# Mutational analysis of a nanobody designed against acyl carrier protein

The starting design is a 120-residue nanobody (VHH) that finds no well-defined position on its target, an acyl carrier protein from Pseudomonadota. Every structure and outcome described here comes from computation, and no binding has been measured.

Target sequence: MSTTETLVRDFIATTFPSEDGSDHPADASLLEGGVIDSIGVLTLVTWIEEAFGFTVEDEDVLPENLDSIASIVAYIDRKQYEAGQAA

Starting nanobody: QVKLQQSGGGLVQPGGSLRLSCAASESISSFNPTGWYRQAPGNQRELVATIIISGNIYYADSVKGRFTISRDNAKNTVYLQMNNLEPGDTAVYYCNLERYIGRGETEDYWGQGTQVTVSS

Predicted structure:
Amino acid sequence: MSTTETLVRDFIATTFPSEDGSDHPADASLLEGGVIDSIGVLTLVTWIEEAFGFTVEDEDVLPENLDSIASIVAYIDRKQYEAGQAA
Amino acid sequence: QVKLQQSGGGLVQPGGSLRLSCAASESISSFNPTGWYRQAPGNQRELVATIIISGNIYYADSVKGRFTISRDNAKNTVYLQMNNLEPGDTAVYYCNLERYIGRGETEDYWGQGTQVTVSS
Repeated sequence: MSTTETLVRDFIATTFPSEDGSDHPADASLLEGGVIDSIGVLTLVTWIEEAFGFTVEDEDVLPENLDSIASIVAYIDRKQYEAGQAA
Repeated sequence: QVKLQQSGGGLVQPGGSLRLSCAASESISSFNPTGWYRQAPGNQRELVATIIISGNIYYADSVKGRFTISRDNAKNTVYLQMNNLEPGDTAVYYCNLERYIGRGETEDYWGQGTQVTVSS
């Protein structure tokens, strides 16, 4: 498990505790699974910006980027990689 | 291909200090995040501290205020300064360097492990 995934899982568990305390599969939908709602997406975006130091653009707020732990991790990794390439 | 060489562990009394080092065989500037994990016998490996390229630092609650992570890009080395050590800090400590390489793929590299033992 990557460090980025560990951080994301810790945030999800702390901010959106599951009723049964079970771990979330990395590829499972957080919205369909009831883990987060549309307001919770805003909380997630704010946390990503603060924790990883980049801006989540409005056009990036999409399910393919944010609706699973795997998607969130991939999005974060890509954005930080792109920032390193532009420098 | 990247090799990580750890050093700095050992036996120390409670309240003591140790500094762990993790030297990479190539530049660490492309790695993000970089950090330290630990694993006590019979337990899962847990994240202790990590540095993100933005400069933000994460610490596990159990080590906040006592441990300090840093990195020196010129020396290709990541450090963990451990102060006020407790018996509960006894574990094998591993440095971890990760690098996203595009298309959803991440490389990760682990040091060989350094034993830290805190005993009265």

Residues are numbered sequentially along each chain, without an antibody numbering scheme. Mutations always refer to the nanobody, and each design is made from, and compared with, the best design so far.

## 1. N32I

With N32I, the design ranks worse than the starting nanobody. The mutation replaces a polar amide in CDR1 with a branched hydrocarbon. Neither version settles on the target, so there are no reliable contacts to explain the difference, and N32 is kept.

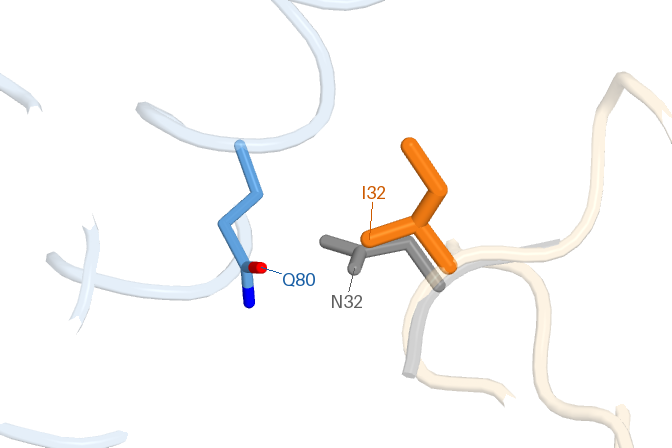
Close-up of N32I with target Q80, showing the old side chain in gray, the new one in orange and the target in blue. Dashes in these pictures mark polar contacts in a single prediction; the text counts only contacts that most of the models share.

## 2. P33L + I52Y

The pair P33L + I52Y ranks far better, and the nanobody now takes up a defined position. In CDR1, L33 rests against target T3 at the start of the first helix. In CDR2, Y52 hydrogen-bonds to target T4 and packs against target F52 and Q80.

The tyrosine thus links the first helix, the end of a middle helix and the C-terminal helix, a role that plausibly suits a broad aromatic ring. Leucine offers a nonpolar surface and lifts proline's restriction on the backbone. The gain cannot be divided between the mutations, and both are carried forward.

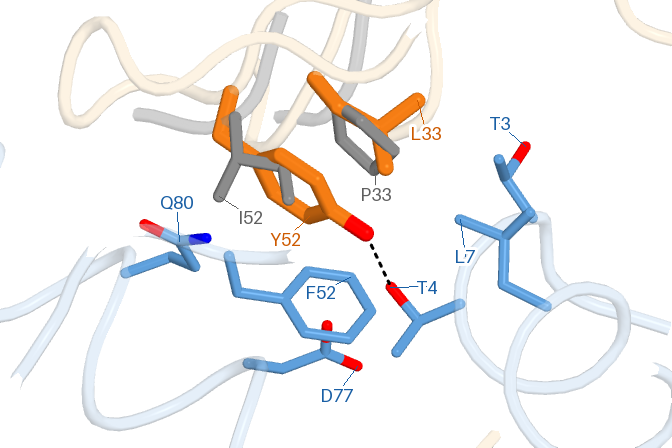
P33L and I52Y, with the designs superposed, among target T3, T4, L7, F52, D77 and Q80.

## 3. L33W

The modelled interface deteriorates sharply with L33W. Where leucine lay against target T3, tryptophan leaves the nanobody without a dependable placement. Its rigid double ring is probably too large for the space beside the first helix, and L33 stays.

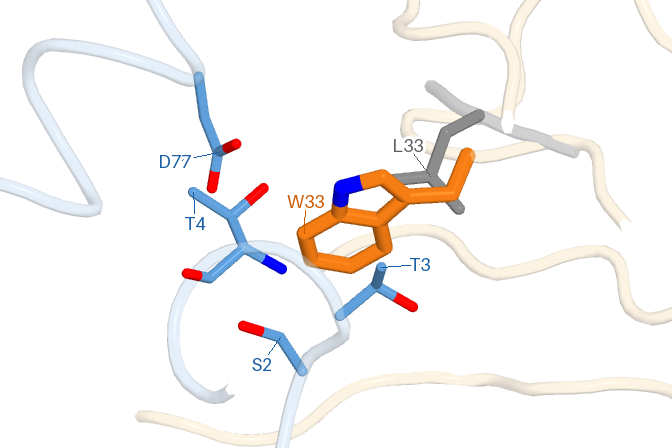
L33W in superposition, with target S2, T3, T4 and D77.

## 4. S54T

S54T improves the modelled interface greatly. In CDR2, serine hydrogen-bonded to target Q80 and lay against Q80 and A83. Threonine keeps the bond and packing with Q80, and also hydrogen-bonds to the backbone of target F52 and touches the adjoining loop residue G53.

The nanobody shifts as well. Its N32 gains a hydrogen bond to the backbone of target D77 and packs against target Q80 and Y81. In exchange, nanobody L47 leaves target L7, and nanobody N56 gives up its bonds to target Q80 and the F52 backbone. Threonine's extra methyl group may orient the hydroxyl and steady the loop in this arrangement. The mutation is carried forward.

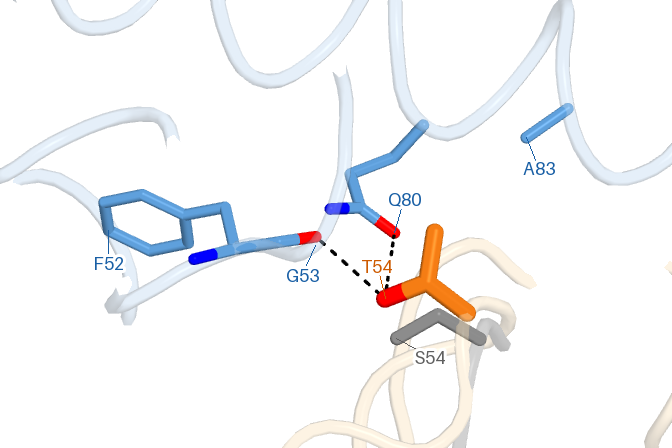
S54T, with the designs superposed, beside target F52, G53, Q80 and A83.

## 5. T54G + R99L

Combining T54G + R99L gives a design that ranks far worse. Glycine lacks threonine's hydrogen bonds to target Q80 and the F52 backbone, and only grazes target Q80, A83 and G84. Nanobody N32 loses its hold on the C-terminal helix, although L47 returns to target L7.

Position 99, in CDR3, makes no consistent contact as either arginine or leucine. The contacts therefore point toward T54G, but an indirect effect of R99L cannot be excluded. Neither mutation is kept.

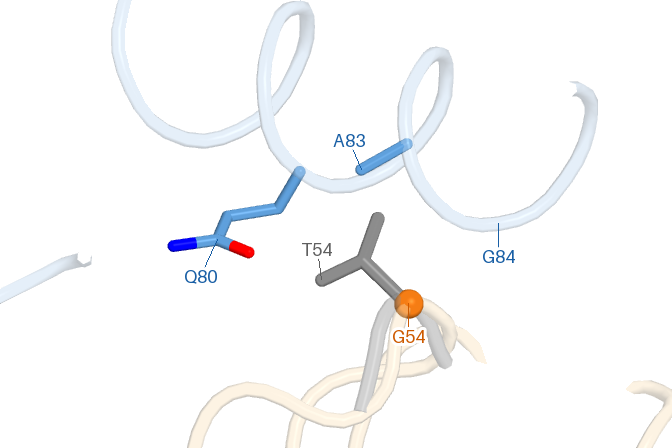
T54G in superposition, with target Q80, A83 and G84.

## 6. G102R

G102R ranks better. Neither glycine nor arginine at this CDR3 position keeps in touch with the target, and the changes appear elsewhere. Nanobody R103 gains a hydrogen bond to the backbone of target E64, and N32 gains one to the backbone of target Y81. Meanwhile, nanobody E98 loses its bonds to target T3 and comes close to the similarly charged D77, which nanobody T106 no longer touches.

These mixed changes do not clearly explain the gain. Replacing glycine may restrain the loop, and a positive charge may suit this acidic target. The best design so far now carries P33L + I52Y + S54T + G102R.

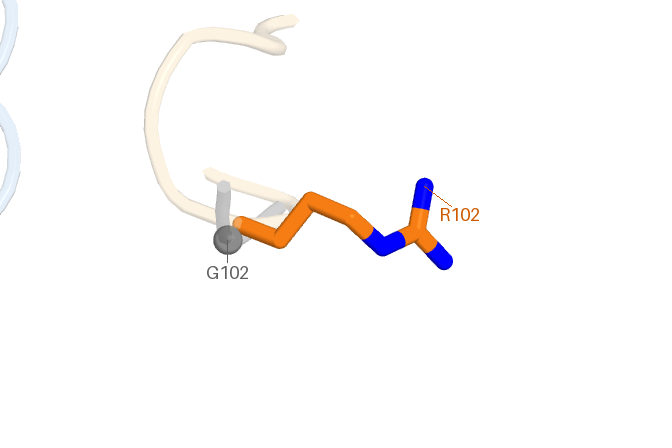
Close-up of G102R, with no target residue near enough to be drawn.

## 7. L33F

With L33F, the modelled interface deteriorates markedly. Leucine touched only target T3, whereas phenylalanine also reaches target T4, L7 and F52. Other contacts rearrange: nanobody Y52 gains target A51, but nanobody T50 leaves target T3, and N32 loses its packing on target Q80 and its bond to the Y81 backbone.

A residue can thus touch more of the target while the design as a whole suffers. Together with L33W, this suggests that an aromatic ring here crowds its neighbours out of position. Leucine is retained.

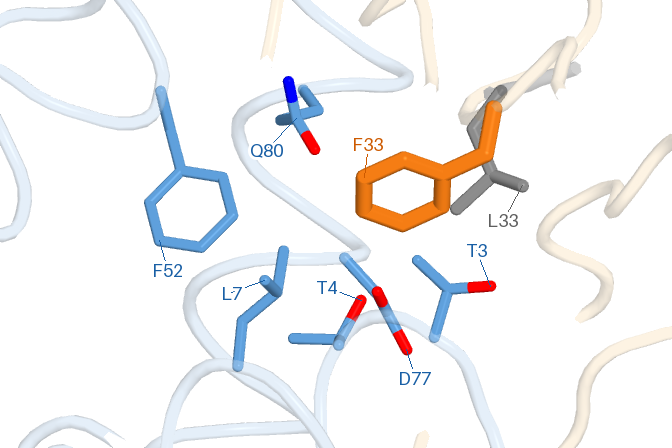
L33F among target T3, T4, L7, F52, D77 and Q80.

## 8. Y58K

The Y58K design ranks far worse. In CDR2, Y58 covers target L7 on the first helix, and with lysine in its place the complex no longer has a well-defined arrangement. A flexible, charged side chain is probably a poor substitute for a flat ring against leucine, even on an acidic protein. Y58 stays.

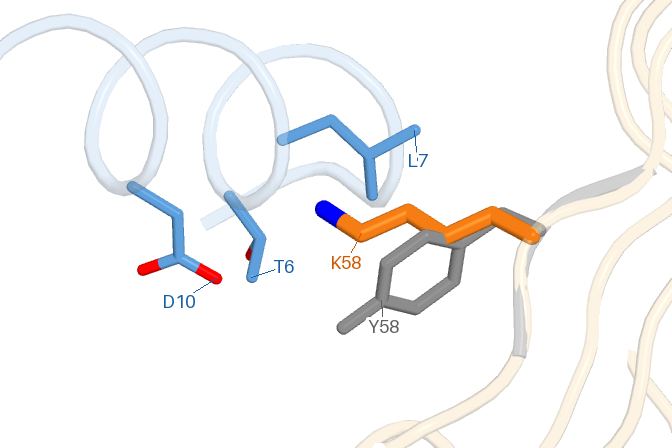
Y58K in superposition, with target T6, L7 and D10.

## 9. Y52F

Y52F leaves the ranking essentially unchanged. Removing the hydroxyl costs the hydrogen bond to target T4, but the ring still packs against target F52 and Q80 and now meets L7. Nanobody L47 also reaches target L7 and N56 touches target G53, while T54 loses a bond to target Q80.

The hydroxyl therefore seems dispensable, or its loss is offset by the added packing. With no clear gain, tyrosine is kept.

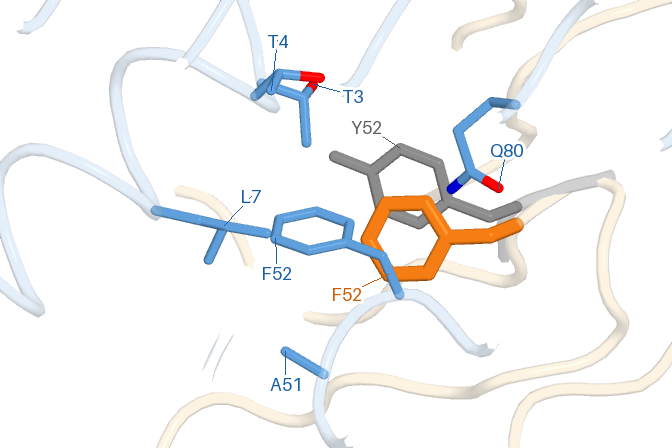
Y52F with target T3, T4, L7, A51, F52 and Q80.

## 10. N56D

The modelled interface deteriorates with N56D. In CDR2, asparagine hydrogen-bonds to the backbone of target E50 and A51 at the end of their helix, and packs against target A51 and F52. Aspartate keeps the packing but bonds to the backbone of target G53 instead.

The end of a helix exposes carbonyl oxygens, to which an amide can donate hydrogen bonds and a carboxylate cannot. A negative charge may also be unwelcome near target E50. N56 is retained.

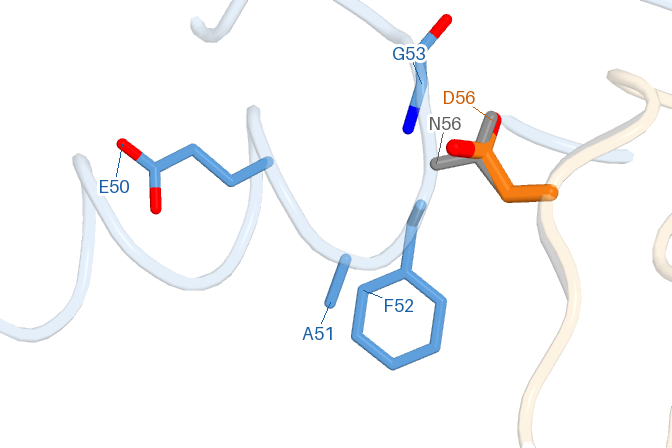
N56D beside target E50, A51, F52 and G53.

## 11. I53Y + Y100R

Together, I53Y + Y100R rank far worse. Before the change, I53 in CDR2 lies against target Q80, and Y100 in CDR3 spreads across target D77, R78 and Y81. Afterwards the nanobody cannot be placed reliably.

Both mutations alter contacts with the C-terminal helix. Tyrosine may be too bulky at position 53, while arginine at 100 removes an aromatic surface and could bring a like charge near target R78. Either or both may be responsible, and neither is kept.

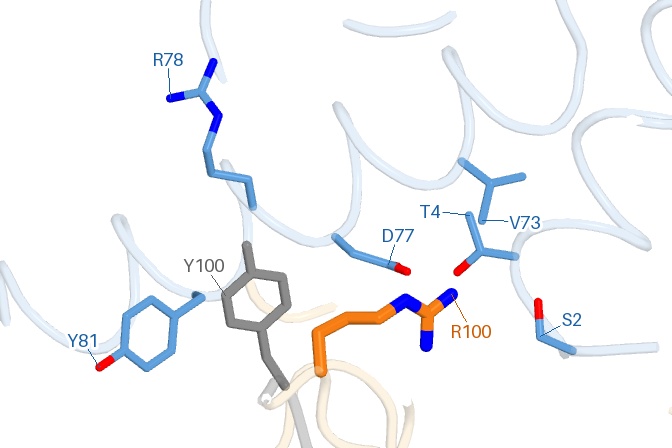
Y100R in superposition, with target S2, T4, V73, D77, R78 and Y81.

## 12. N56F

N56F ranks worse. Phenylalanine still packs against target A51 and F52, but cannot make asparagine's hydrogen bonds to the helix end. Nearby, nanobody T54 loses target G53 and its bond to the F52 backbone, touching A83 instead, and N32 comes off target Q80. Nanobody R103 gains a bond to target N65 but approaches the positively charged R78.

A large nonpolar ring seems to fit this polar edge poorly and to disturb the neighbouring contacts. Asparagine stays.

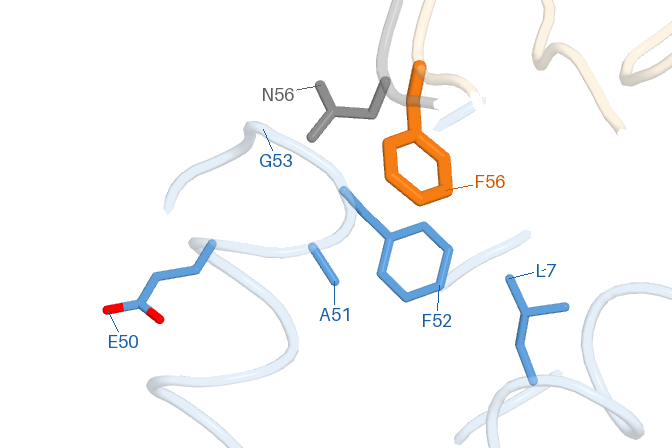
N56F with target L7, E50, A51, F52 and G53.

## 13. I53F + T54A

I53F + T54A makes the modelled interface deteriorate severely. The original residues both pack against target Q80, and T54 also hydrogen-bonds to Q80 and the target F52 backbone. The double mutant has no settled position on the target.

Alanine removes the hydroxyl, and phenylalanine adds bulk next to it. Each is a plausible cause, but their effects cannot be separated, and both are discarded.

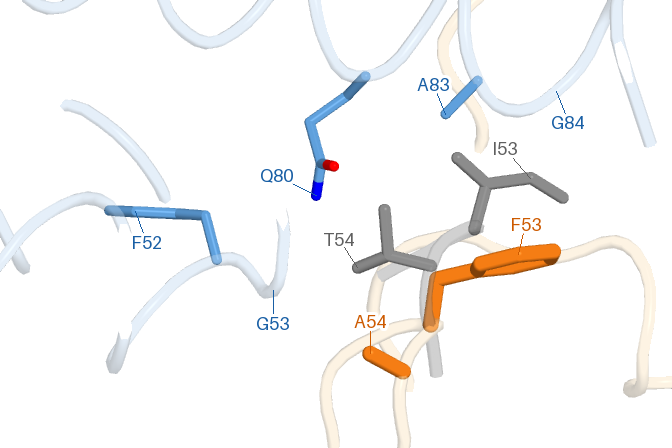
I53F and T54A with target F52, G53, Q80, A83 and G84.

## 14. T54S

Returning to serine through T54S ranks far worse. Serine still hydrogen-bonds to target Q80 and lies against Q80 and A83, but it loses target G53 and the bond to the F52 backbone. The nanobody shifts, and N32 gives up its packing on target Q80 and its bonds to the D77 and Y81 backbone. New contacts from nanobody L47 and E98 to the target's N-terminal region do not compensate.

This largely reverses design 4 and isolates the value of threonine. A hydroxyl alone appears insufficient without the methyl branch, so T54 is kept.

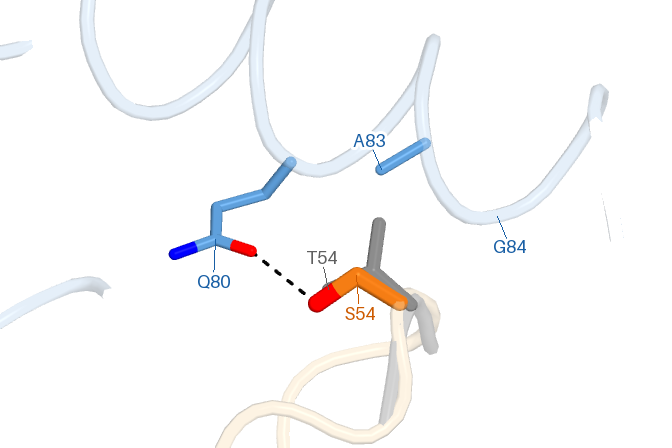
T54S, with the designs superposed, beside target Q80, A83 and G84.

## 15. N56S

The N56S design ranks about level with the best design so far. Serine gives up the backbone bonds to target E50 and A51 and the packing on A51, but stays against target F52 and bonds to the G53 backbone.

Aspartate made a similar exchange of hydrogen bonds and ranked worse, so its charge is a likelier explanation than the lost bonds alone. A small, neutral, polar residue seems sufficient here. Since serine offers no advantage, N56 remains.

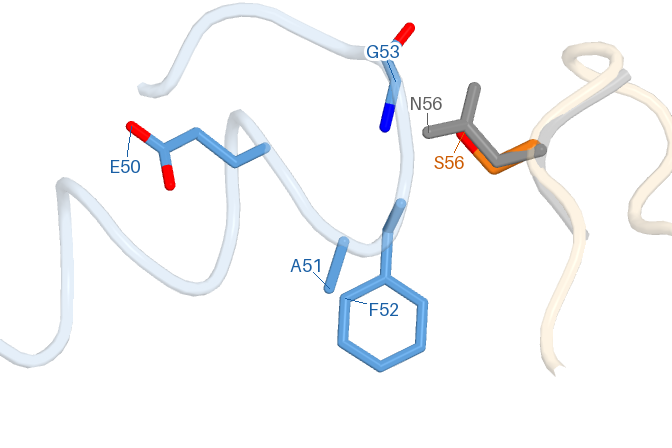
N56S beside target E50, A51, F52 and G53.

## 16. Y52L

Under Y52L, the modelled interface deteriorates substantially. Leucine still touches target F52 and Q80 but has no bond to target T4. Nanobody N32 loses its contacts with target Y81 and T54 loses a bond to target Q80, despite gains that include nanobody L47 against target L7.

Phenylalanine also lacked the T4 bond and held its rank. The important difference is therefore probably the aromatic ring, whose size and flatness leucine cannot reproduce. Y52 stays.

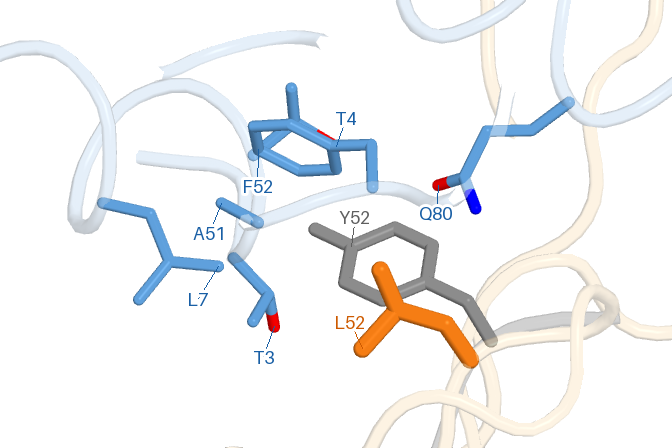
Y52L with target T3, T4, L7, A51, F52 and Q80.

## 17. Y52E

Y52E ranks far worse. Tyrosine's bond to target T4 and its packing against target F52 and Q80 give way to a complex with no reliable orientation. Glutamate removes the ring and would put a negative charge against a partly nonpolar surface, which is probably costly. The mutation is not kept.

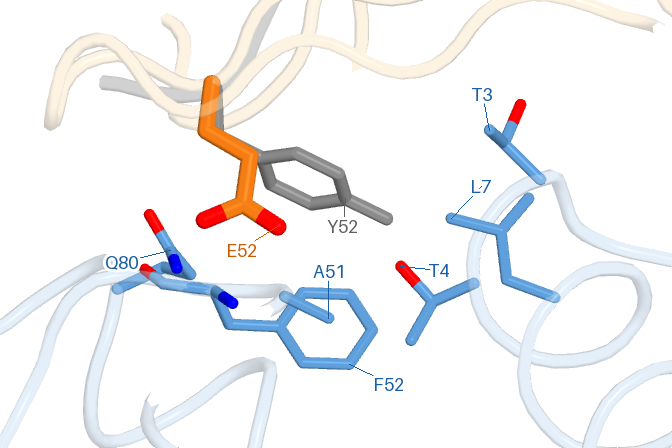
Y52E in superposition, with target T3, T4, L7, A51, F52 and Q80.

## The resulting design and what the target favors

The best design overall is design 6, which carries P33L + I52Y + S54T + G102R. It ranks far better than the starting nanobody and has a well-defined predicted interface.

Final nanobody: QVKLQQSGGGLVQPGGSLRLSCAASESISSFNLTGWYRQAPGNQRELVATIYITGNIYYADSVKGRFTISRDNAKNTVYLQMNNLEPGDTAVYYCNLERYIRRGETEDYWGQGTQVTVSS

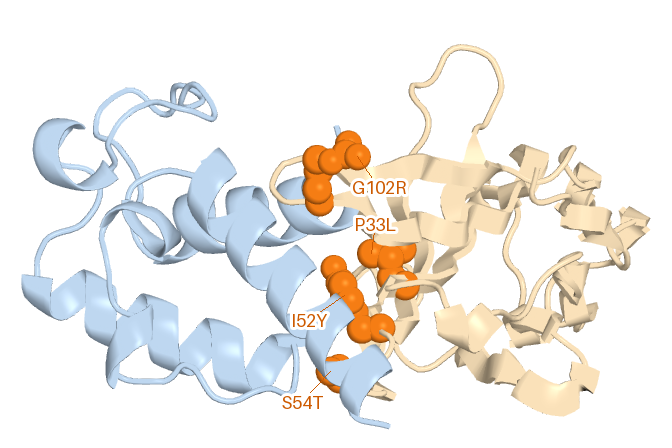
The whole final complex, with the target in pale blue, the nanobody in pale orange and the side chains that differ from the start as orange spheres.

The predictions favor a binder that spans the target's first helix, the helix end at E50 to F52, and the C-terminal helix. CDR2 carries much of this interface. Nanobody position 52 calls for an aromatic ring, tyrosine or phenylalanine, against target F52 and Q80. Position 54 favors threonine, which links Q80 to the target F52 backbone. Position 56 suits a small neutral polar residue, asparagine or serine, and position 58 favors tyrosine over target L7.

Around target T3, the models prefer leucine at nanobody position 33, alongside L47, T50 and a hydrogen bond from framework Y37. The C-terminal helix is held by nanobody N32 through hydrogen bonds to its backbone, and by I53 and Y100 through packing, although none of these was mutated alone in a well-placed complex. Arginine is favored over glycine at position 102, apparently through an indirect effect.

The predictions argue against tryptophan or phenylalanine at 33, leucine or glutamate at 52, serine at 54, aspartate or phenylalanine at 56, and lysine at 58. Glycine or alanine at 54, aromatic residues at 53 and arginine at 100 also warrant caution, though they were tried only in pairs. Overall, the modelled target favors side chains that fit closely and preserve their neighbours' contacts over those that simply touch more of its surface.